# Mutational analysis of a minibinder against a bacterial pyridoxamine 5'-phosphate oxidase N-terminal domain-containing protein

The target was a bacterial pyridoxamine 5'-phosphate oxidase N-terminal domain-containing protein.

Target sequence: MKDALGMRVQRYLLDHNVATVATSGSGGPWAAAVFYANDGYTLYFLSSPTTRHCLDLAQEACVAVTIQEDYADWLEIKGVQIEGIAVEISGAEEEKARKLYGRKFPVVGLLAQAPAAIVKAMAKVRWYKVVPHRLYFIDNSLGLGNRDEVDLSMADKT

Starting binder sequence: MTNEEFYEELAEYFKAGKGKIIAMFLNIIAEFADDPEDKKEVQEQAKELLEIAYEIYKKRQNE

Computed backbone of the complex, before any changes:
Amino acid sequence: MKDALGMRVQRYLLDHNVATVATSGSGGPWAAAVFYANDGYTLYFLSSPTTRHCLDLAQEACVAVTIQEDYADWLEIKGVQIEGIAVEISGAEEEKARKLYGRKFPVVGLLAQAPAAIVKAMAKVRWYKVVPHRLYFIDNSLGLGNRDEVDLSMADKT
Amino acid sequence: MTNEEFYEELAEYFKAGKGKIIAMFLNIIAEFADDPEDKKEVQEQAKELLEIAYEIYKKRQNE
């Protein structure tokens, strides 16, 4: 079942686009929605270092992340909960993120050909990763309140 | 990529029903401009870009 759980979670991550990242800084807790791509359980997103969530990350890398839909039926509730860190990336890791993100959201790659003001603003975005320490999958179809911890070591077996 | 090829590829997003996604992403990008003048320029370029791509899409529908 843990192999099946990992496959279900990977499908869930691939089928969803928005993660809510909870950060903490001198102003207290904050939460921001980001579009993400993933490689295994690592999430990648772009943002500006001047946003509050990125200013918070510069002070404290510890984050919580949730990914879910806006469910109307309690039995349909599914979601991912992550405890981990989020850090800015560069170099080869940034290249990997750009490729994964551009495959998931091809408009990002296309807009590199946009008029100069757009390209200039796009250059202000920076890349970040979320590295999970613990990951849980909620699936109420398996019982109300069902919550299983994913074995993160199994994602690297391929 | 030529300027014409770029706008034709953007027009394919309107054909696929994804024109609103482009507009939403461009609005997000505008928020990362350095100052209000740069933001306004991004918004103006985004509007022109979307208008050109939409007109190409519309011409293709009428063929």
């Amino acid at each position: 079942m843990k192999d099946a759980l990992g496959m279900r979670v990977q499908r869930y991550l691939l089928d969803h686009n928005v993660a809510t990242v909870a950060t903490s800084g001198s102003g207290g807790p904050w939460a921001a929605a980001v579009f993400y791509a993933n490689d295994g359980y690592t999430l990648y997103f772009l943002s500006s270092p001047t946003t509050r969530h990125c200013l918070d990350l510069a002070q404290e890398a510890c984050v919580a992340v949730t990914i879910q839909e806006d469910y109307a039926d309690w039995l349909e509730i599914k979601g991912v909960q992550i405890e981990g860190i989020a850090v800015e990336i560069s170099g080869a890791e940034e290249e990997k993120a750009r490729k994964l993100y551009g495959r998931k959201f091809p408009v990002v790659g296309l807009l590199a050909q946009a008029p100069a003001a757009i390209v200039k603003a796009m250059a202000k975005v920076r890349w970040y990763k979320v590295v999970p320490h613990r990951l849980y999958f909620i699936d109420n179809s398996l019982g109300l309140g069902n919550r299983d911890e994913v074995d993160l070591s199994m994602a690297d077996k391929t | 990529m030529t300027n014409e090829e770029f706008y034709e590829e953007l027009a394919e997003y309107f054909k696929a029903g994804k024109g609103k996604i482009i507009a939403m992403f461009l609005n997000i990008i505008a928020e990362f401009a350095d100052d209000p003048e740069d933001k306004k320029e991004v918004q103006e370029q985004a509007k022109e870009l979307l208008e050109i791509a939409y007109e190409i899409y519309k011409k293709r529908q009428n063929e």

All structures and outcomes reported here were predicted by computation, and none was verified by measurement.

## Step 1: Glu9Tyr + Leu10Val + Glu41Arg

The binder mutations Glu9Tyr + Leu10Val + Glu41Arg were strongly disfavored by the calculation, so the starting design remained the parent sequence, the best so far. In the binder's first helix, Tyr9 retained contact with target Leu110, while the shorter Val10 met target Val107 instead of Leu110. Arg41, in the third helix, only grazed target Ala117. Binder Tyr13 also lost its hydrogen bond to the target Val107 backbone, suggesting that the first helix sat less well.

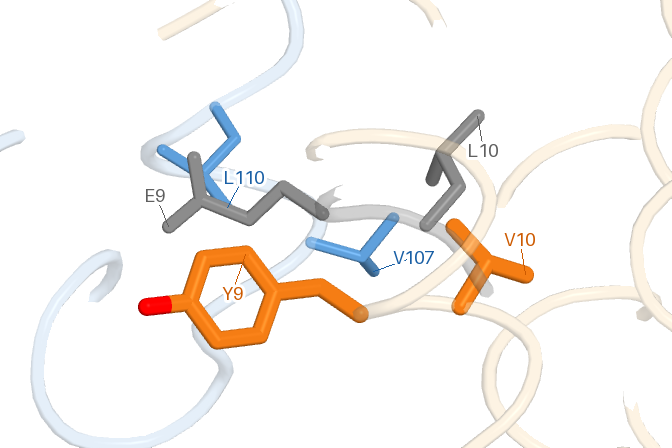
Glu9Tyr + Leu10Val beside target Val107 and Leu110, with old side chains in gray, new ones in orange and target residues in blue. Dashes in these pictures mark polar contacts in a single prediction; a bond that most other predictions lack is treated as absent in the text.

## Step 2: Ile29Val + Gln45Leu + Ala46Trp

With Ile29Val + Gln45Leu + Ala46Trp, the binder was predicted to bind far more weakly, and the variant was discarded. It could not be placed reliably on the target. In the parent sequence, Ile29 in the second helix had met target Ala121 and Met122, Ala46 had brushed target Ile118, and Gln45 had hydrogen-bonded to the backbone of target Ala117 and Ile118. A leucine side chain cannot form those bonds, although the other mutations may also have contributed.

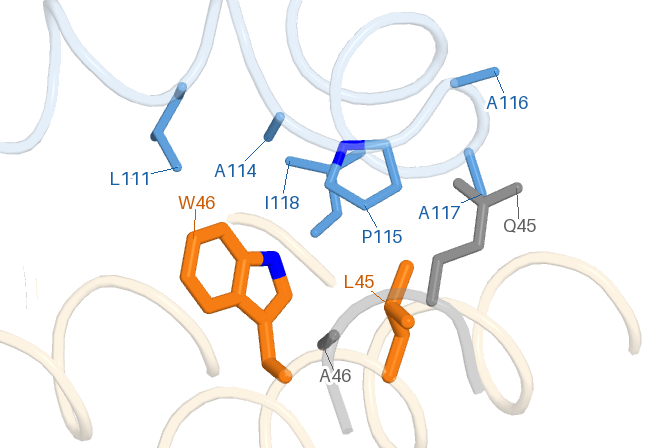
Gln45Leu + Ala46Trp near target Pro115, Ala116, Ala117 and Ile118.

## Step 3: Met1Leu + Val42Trp

The calculation strongly disfavored Met1Leu + Val42Trp, and the parent sequence stood. Binder Met1 had rested against target Leu110 and Gln113, and Val42, in the third helix, against target Ala117. A bulky indole may not fit so close to the target helix, but no dependable complex emerged to test that inference.

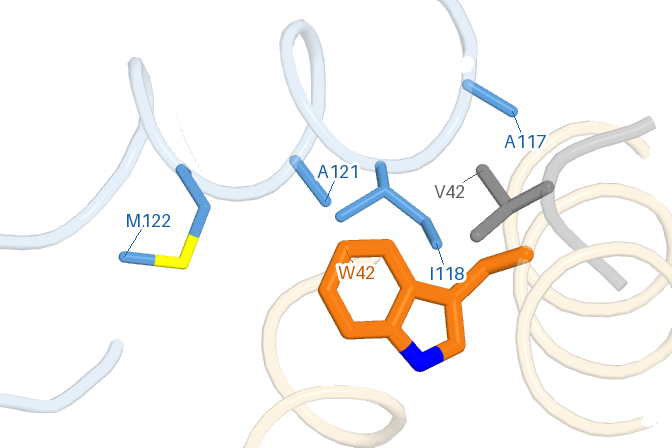
Val42Trp with target Ala117, Ile118, Ala121 and Met122.

## Step 4: Lys18Glu + Phe32Trp + Gln61Leu

Lys18Glu + Phe32Trp + Gln61Leu left predicted binding essentially unchanged and was not retained. Binder positions 18 and 61 had no persistent target contact before or after. In the second helix, Phe32 had touched target Ser47, Ser48, Thr51 and Val125; the larger Trp32 exchanged Ser47 and Thr51 for the nonpolar Leu46, Ala121 and Met122. Binder Gln45 lost its hydrogen bond to target Ile118, possibly offsetting any benefit.

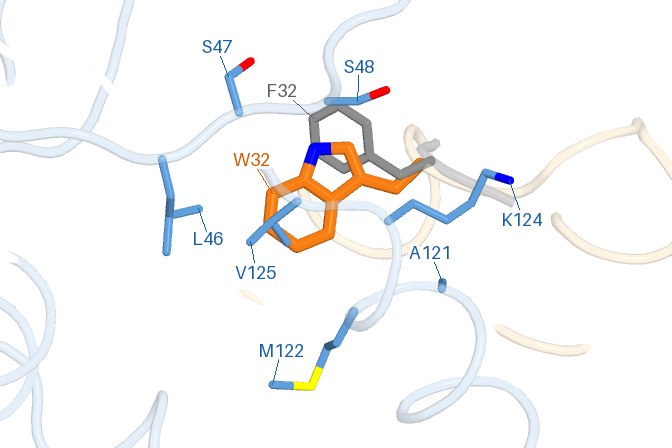
Phe32Trp among target Leu46, Ser47, Ser48, Ala121, Met122 and Val125.

## Step 5: Phe25Tyr + Leu49Met

The calculation was indifferent to Phe25Tyr + Leu49Met, so the parent sequence was kept. Tyr25, in the binder's second helix, preserved the ring's contacts with target Val108 and Leu111. In the third helix, the flexible Met49 settled against target Leu111, Ala114, Pro115 and Ile118, which leucine had scarcely reached. Binder Gln45 again lost its hydrogen bond to target Ile118, and the added packing brought no net gain.

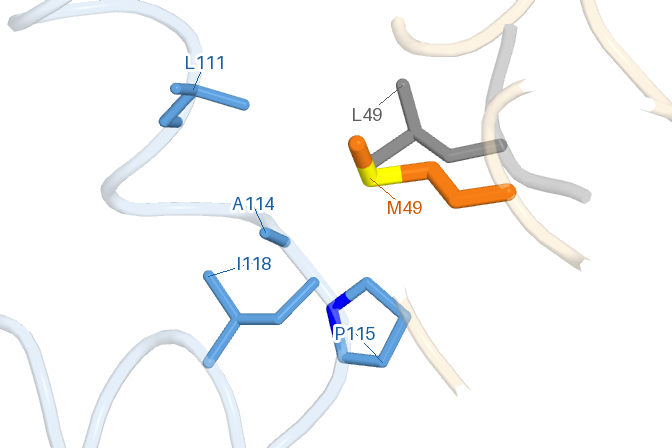
Leu49Met beside target Leu111, Ala114, Pro115 and Ile118.

## Step 6: Glu9Met + Phe25Tyr + Glu41Tyr

Glu9Met + Phe25Tyr + Glu41Tyr was predicted to bind much more weakly and was dropped, its position on the target unresolved. Binder Glu9 and Glu41 had contacted target Leu110 and Ala117, respectively. Because Tyr25 had been tolerated in step 5, suspicion fell on the loss of these glutamates, whose charge may suit a target region bearing several lysines.

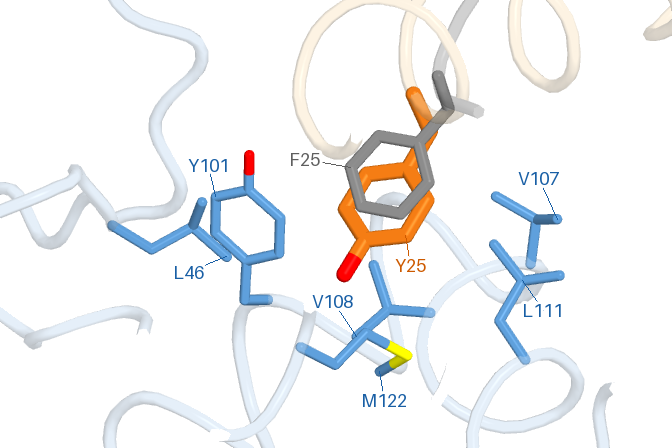
Phe25Tyr with target Tyr101, Val107, Val108 and Leu111.

## Step 7: Asp34Phe + Gln45Trp

The pair Asp34Phe + Gln45Trp was heavily disfavored by the calculation and was not adopted. Asp34, in a binder loop, had formed a salt bridge with target Lys124, and the amide of binder Gln45 had bonded to the target backbone near the start of a helix. Large aromatic groups were probably poor substitutes for these polar side chains, though the variant's own contacts could not be established.

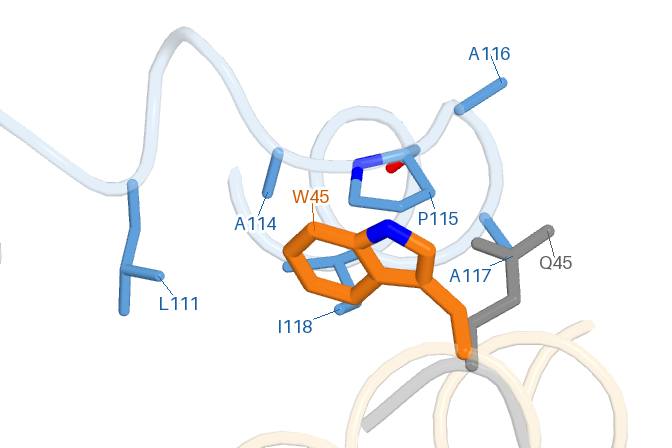
Gln45Trp, overlaid on the parent sequence's pose, near target Pro115, Ala116, Ala117 and Ile118.

## Step 8: Phe6Tyr + Ile29Glu + Ala33Asp

Far weaker binding was predicted for Phe6Tyr + Ile29Glu + Ala33Asp, which yielded no trustworthy complex and was set aside. Phe6, in the binder's first helix, had lain against target Leu110, Gln113 and Ala114. Binder Ile29 had faced target Ala121 and Met122, with the loop residue Ala33 just reaching Ala121. Burying carboxylates against this nonpolar surface would be costly, a plausible but unisolated cause.

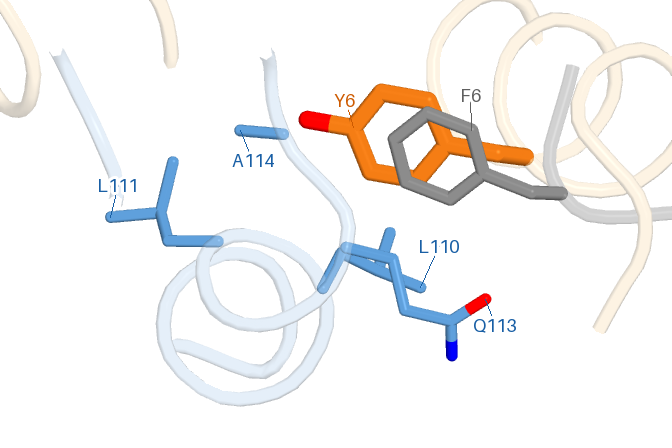
Phe6Tyr beside target Leu110, Leu111, Gln113 and Ala114.

## Step 9: Tyr7Ala + Phe32Tyr + Leu49Ile

Tyr7Ala + Phe32Tyr + Leu49Ile was predicted to bind more weakly, leaving the parent sequence in place. Ala7 gave up a marginal contact with target Pro115, against which Ile49 now rested. Tyr32 gained target Leu46 and a hydrogen bond from its own backbone to target Ser48, but lost Val125. Binder Met1 and Leu10 both parted from target Leu110, so losses around the first helix may have outweighed the gains.

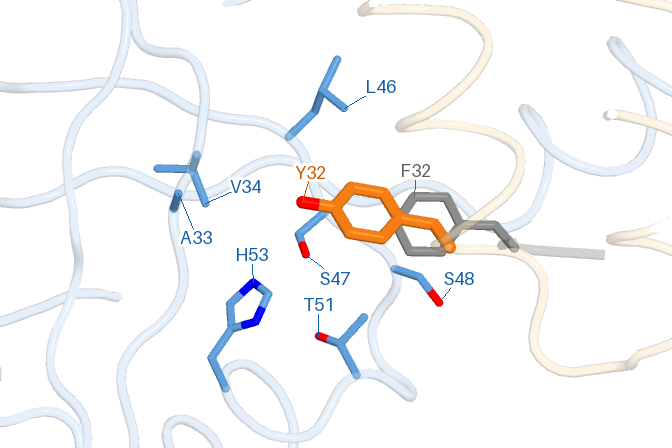
Phe32Tyr among target Leu46, Ser47, Ser48 and Thr51.

## Step 10: Phe6Ser + Val42Trp

The calculation sharply disfavored Phe6Ser + Val42Trp, and neither mutation was kept. No well-defined binding mode was found. Serine removed the ring that had covered target Leu110, Gln113 and Ala114, while tryptophan again added bulk opposite target Ala117. Either could have been responsible, since Val42Trp had also been accompanied by another mutation in step 3.

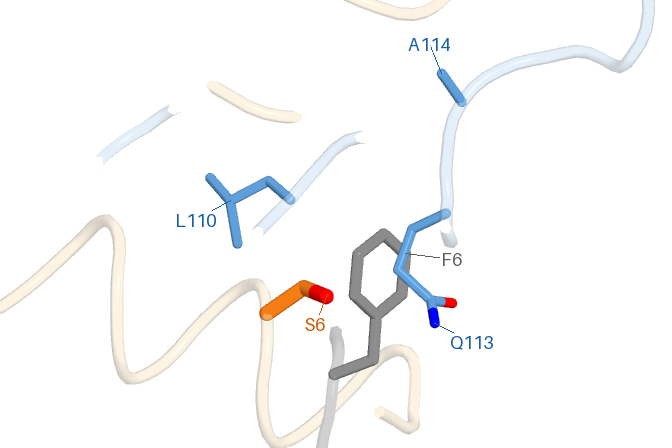
Phe6Ser with target Leu110, Gln113 and Ala114.

## Step 11: Phe6His + Leu26Glu

A binder carrying Phe6His + Leu26Glu was predicted to bind far more weakly and was rejected. Leu26, in the second helix, had contacted target Leu111 and Ile118, which offer a carboxylate no polar partner. Histidine also made binder position 6 more polar beside target Leu110. Lost hydrophobic packing was a likely explanation, although the variant's placement was too uncertain to confirm it.

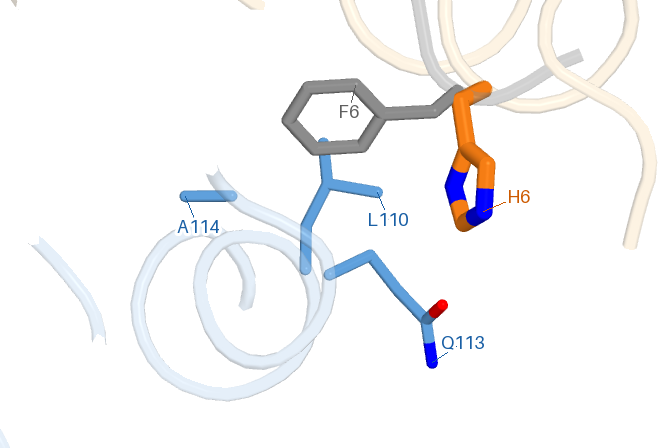
Phe6His, superimposed on the parent sequence's pose, beside target Leu110, Gln113 and Ala114.

## Step 12: Met1Val + Ala46Phe

Met1Val + Ala46Phe was strongly disfavored by the calculation and went no further, having settled into no clear orientation. Valine shortened the side chain that had reached target Leu110 and Gln113, and phenylalanine enlarged one lying near target Ile118. Together with step 2, this suggested limited room at binder position 46, without proving it.

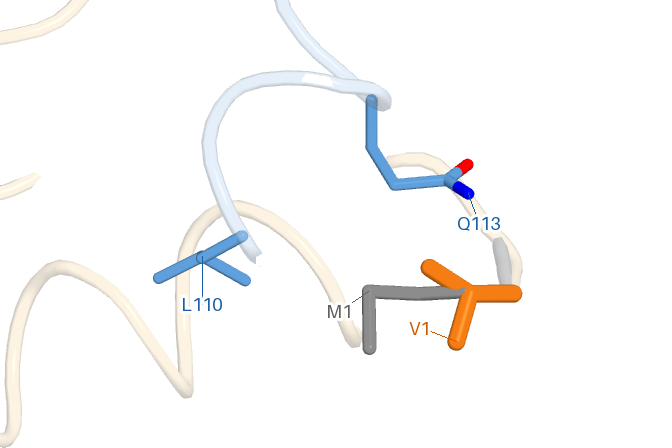
Met1Val, laid over the parent sequence's pose, with target Leu110 and Gln113.

## Step 13: Met24Arg + Phe32Trp + Leu49Ser

Met24Arg + Phe32Trp + Leu49Ser was predicted to bind far more tightly and became the new parent sequence. In the second helix, where Met24 had made no lasting contact, Arg24 lay against target Val18 and Phe35; arginine's long chain and flat guanidinium can suit such surfaces. Trp32 contacted target Leu46, Ser47, Ser48, Met122 and Val125 and hydrogen-bonded to Ser47. Ser49, like the leucine before it, only skimmed the target.

The contacts of the first helix changed too. Binder Asn3 and Glu5 gained hydrogen bonds to target Gln113, while binder Met1, Phe6 and Leu10 left target Leu110. Since Phe32Trp had belonged to a neutral combination in step 4, the gain could not be assigned to it alone.

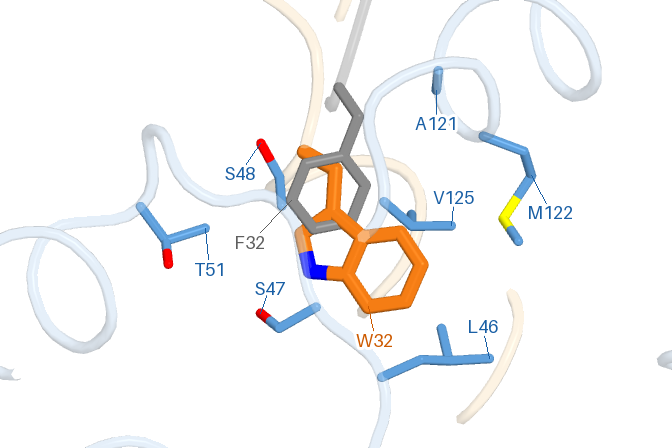
Phe32Trp with target Leu46, Ser47, Ser48, Thr51, Met122 and Val125.

## Step 14: Thr2Gln + Asp34Ser

Relative to the new parent sequence, Thr2Gln + Asp34Ser was strongly disfavored by the calculation and was discarded. Gln2 lost a faint contact with target Gln113. Ser34 still hydrogen-bonded to target Lys124, but a neutral hydroxyl could not reproduce the salt bridge. That loss may have mattered, as may the withdrawal of binder Phe6 and Glu9 from target Val107.

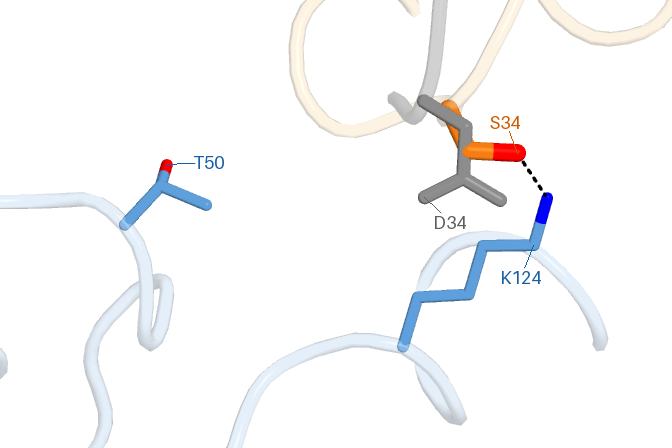
Asp34Ser near target Thr50 and Lys124.

## Step 15: Thr2His + Ile29Tyr + Glu41Phe

Predicted binding fell steeply with Thr2His + Ile29Tyr + Glu41Phe, and the parent sequence was retained. Binder Thr2 had been peripheral, whereas Ile29 and Glu41 had met target Met122 and Ala117, respectively. Aromatic rings may have crowded this target helix, but without a credible arrangement of the complex the cause remained open.

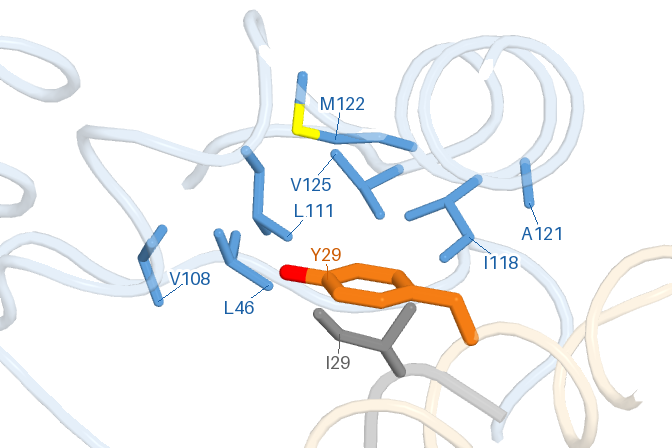
Ile29Tyr among target Leu46, Ile118, Ala121, Met122 and Val125.

## Step 16: Ile21Met + Phe25Met

The calculation favored Ile21Met + Phe25Met, and both second-helix mutations entered the parent sequence. Ile21 had contacted target Phe35, and the longer Met21 added target Asn17 and Phe105. Phe25 had by then lain against target Phe35, Tyr101, Val107 and Val108; Met25 kept Phe35 and exchanged the rest for Phe105. Flexible thioether side chains often fit well against aromatic rings, which may explain the improvement, although their individual shares were unknown.

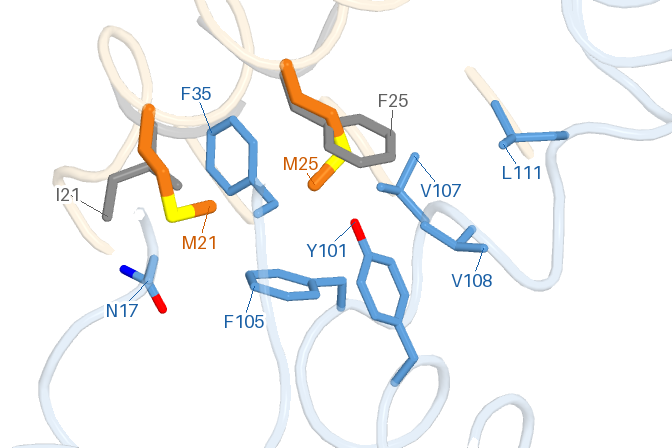
Ile21Met + Phe25Met with target Asn17, Phe35, Tyr101, Phe105, Val107 and Val108.

## Step 17: Tyr13Phe + Asp35Asn

Tyr13Phe + Asp35Asn was predicted to bind more weakly and was not carried forward. Binder Phe13 still touched target Val107 but, lacking the hydroxyl, lost the hydrogen bond to its backbone. Binder loop position 35 had no stable target contact in either form. The missing bond was therefore the likelier cause, though an effect of the lost charge was not excluded.

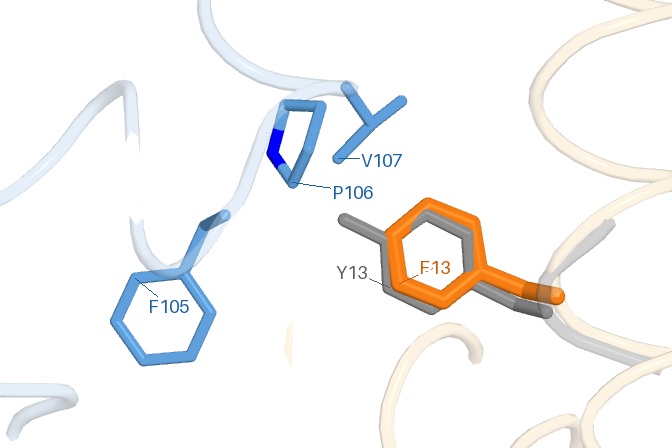
Tyr13Phe beside target Phe105, Pro106 and Val107.

## Step 18: Tyr13Arg + Asp34Asn

The combination Tyr13Arg + Asp34Asn was strongly disfavored by the calculation, and the parent sequence stood. Arg13 stayed against target Val107 without bonding to its backbone, and the uncharged Asn34 hardly reached target Lys124. Binder Met21 also lost target Asn17 and Phe35. The result agreed with steps 14 and 17, in which the salt bridge and the hydrogen bond, respectively, had been removed.

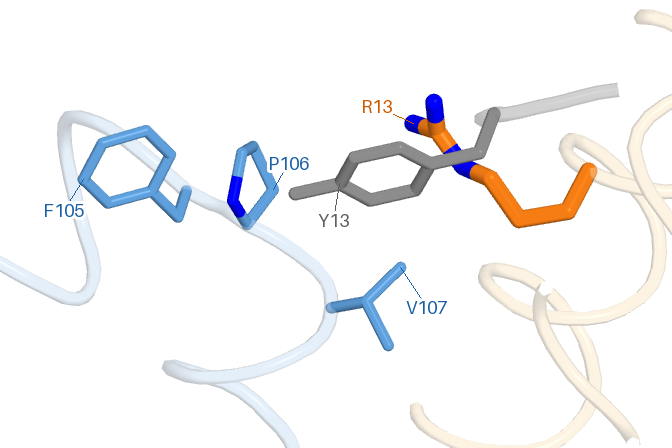
Tyr13Arg beside target Phe105, Pro106 and Val107.

## The resulting design: Ile21Met + Met24Arg + Phe25Met + Phe32Trp + Leu49Ser

The best design overall combined the mutations of steps 13 and 16. It was predicted to bind far more tightly than the starting design, and its interface was modelled with confidence.

Final binder sequence: MTNEEFYEELAEYFKAGKGKMIARMLNIIAEWADDPEDKKEVQEQAKESLEIAYEIYKKRQNE

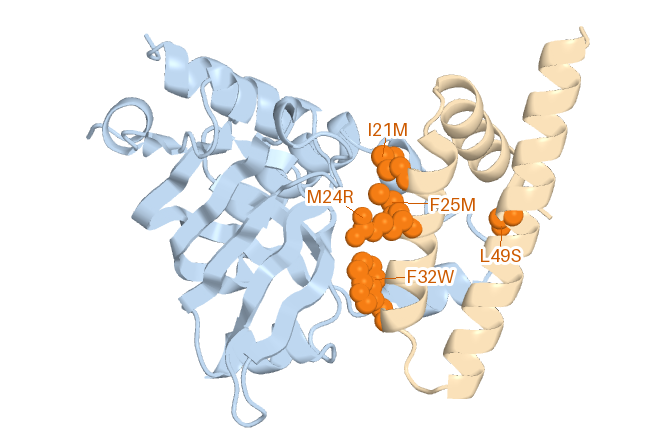
The whole final complex, with the target in pale blue, the binder in pale orange and the side chains that differ from the start as orange spheres.

## What the predictions favored against this target

The predictions favored a second helix offering long or largely nonpolar side chains. Binder Met21, Arg24, Met25 and Ile28 gathered around target Phe35, with the methionines also reaching target Phe105. Binder Ile29 met target Met122, and Trp32 spanned target Leu46, Ser47, Ser48, Met122 and Val125. In the first helix, binder Phe6, Glu9 and Leu10 covered target Val107, while in the third, Glu41 and the compact Val42 faced target Ala117.

Around this packing, the calculation preferred specific polar partners: a tyrosine at binder position 13 for the target Val107 backbone, an aspartate at 34 for target Lys124, and a glutamine at 45 for the backbone around target Ala117. Binder Asp38 paired with target Lys120, and binder Asn3 and Glu5 with target Gln113, although these positions were never varied.

Because mutations always came in groups, the features to avoid were inferred from combinations. Disfavored variants put acidic residues at binder positions 26 or 29, more polar residues at 6, or aromatic bulk at 29, 42, 45 or 46; others replaced the glutamates at 9 and 41, the hydroxyl at 13 or the charge at 34. The predictions instead favored extending the packing toward target Phe35 and Phe105 while preserving the salt bridges and the hydrogen bonds to the target backbone.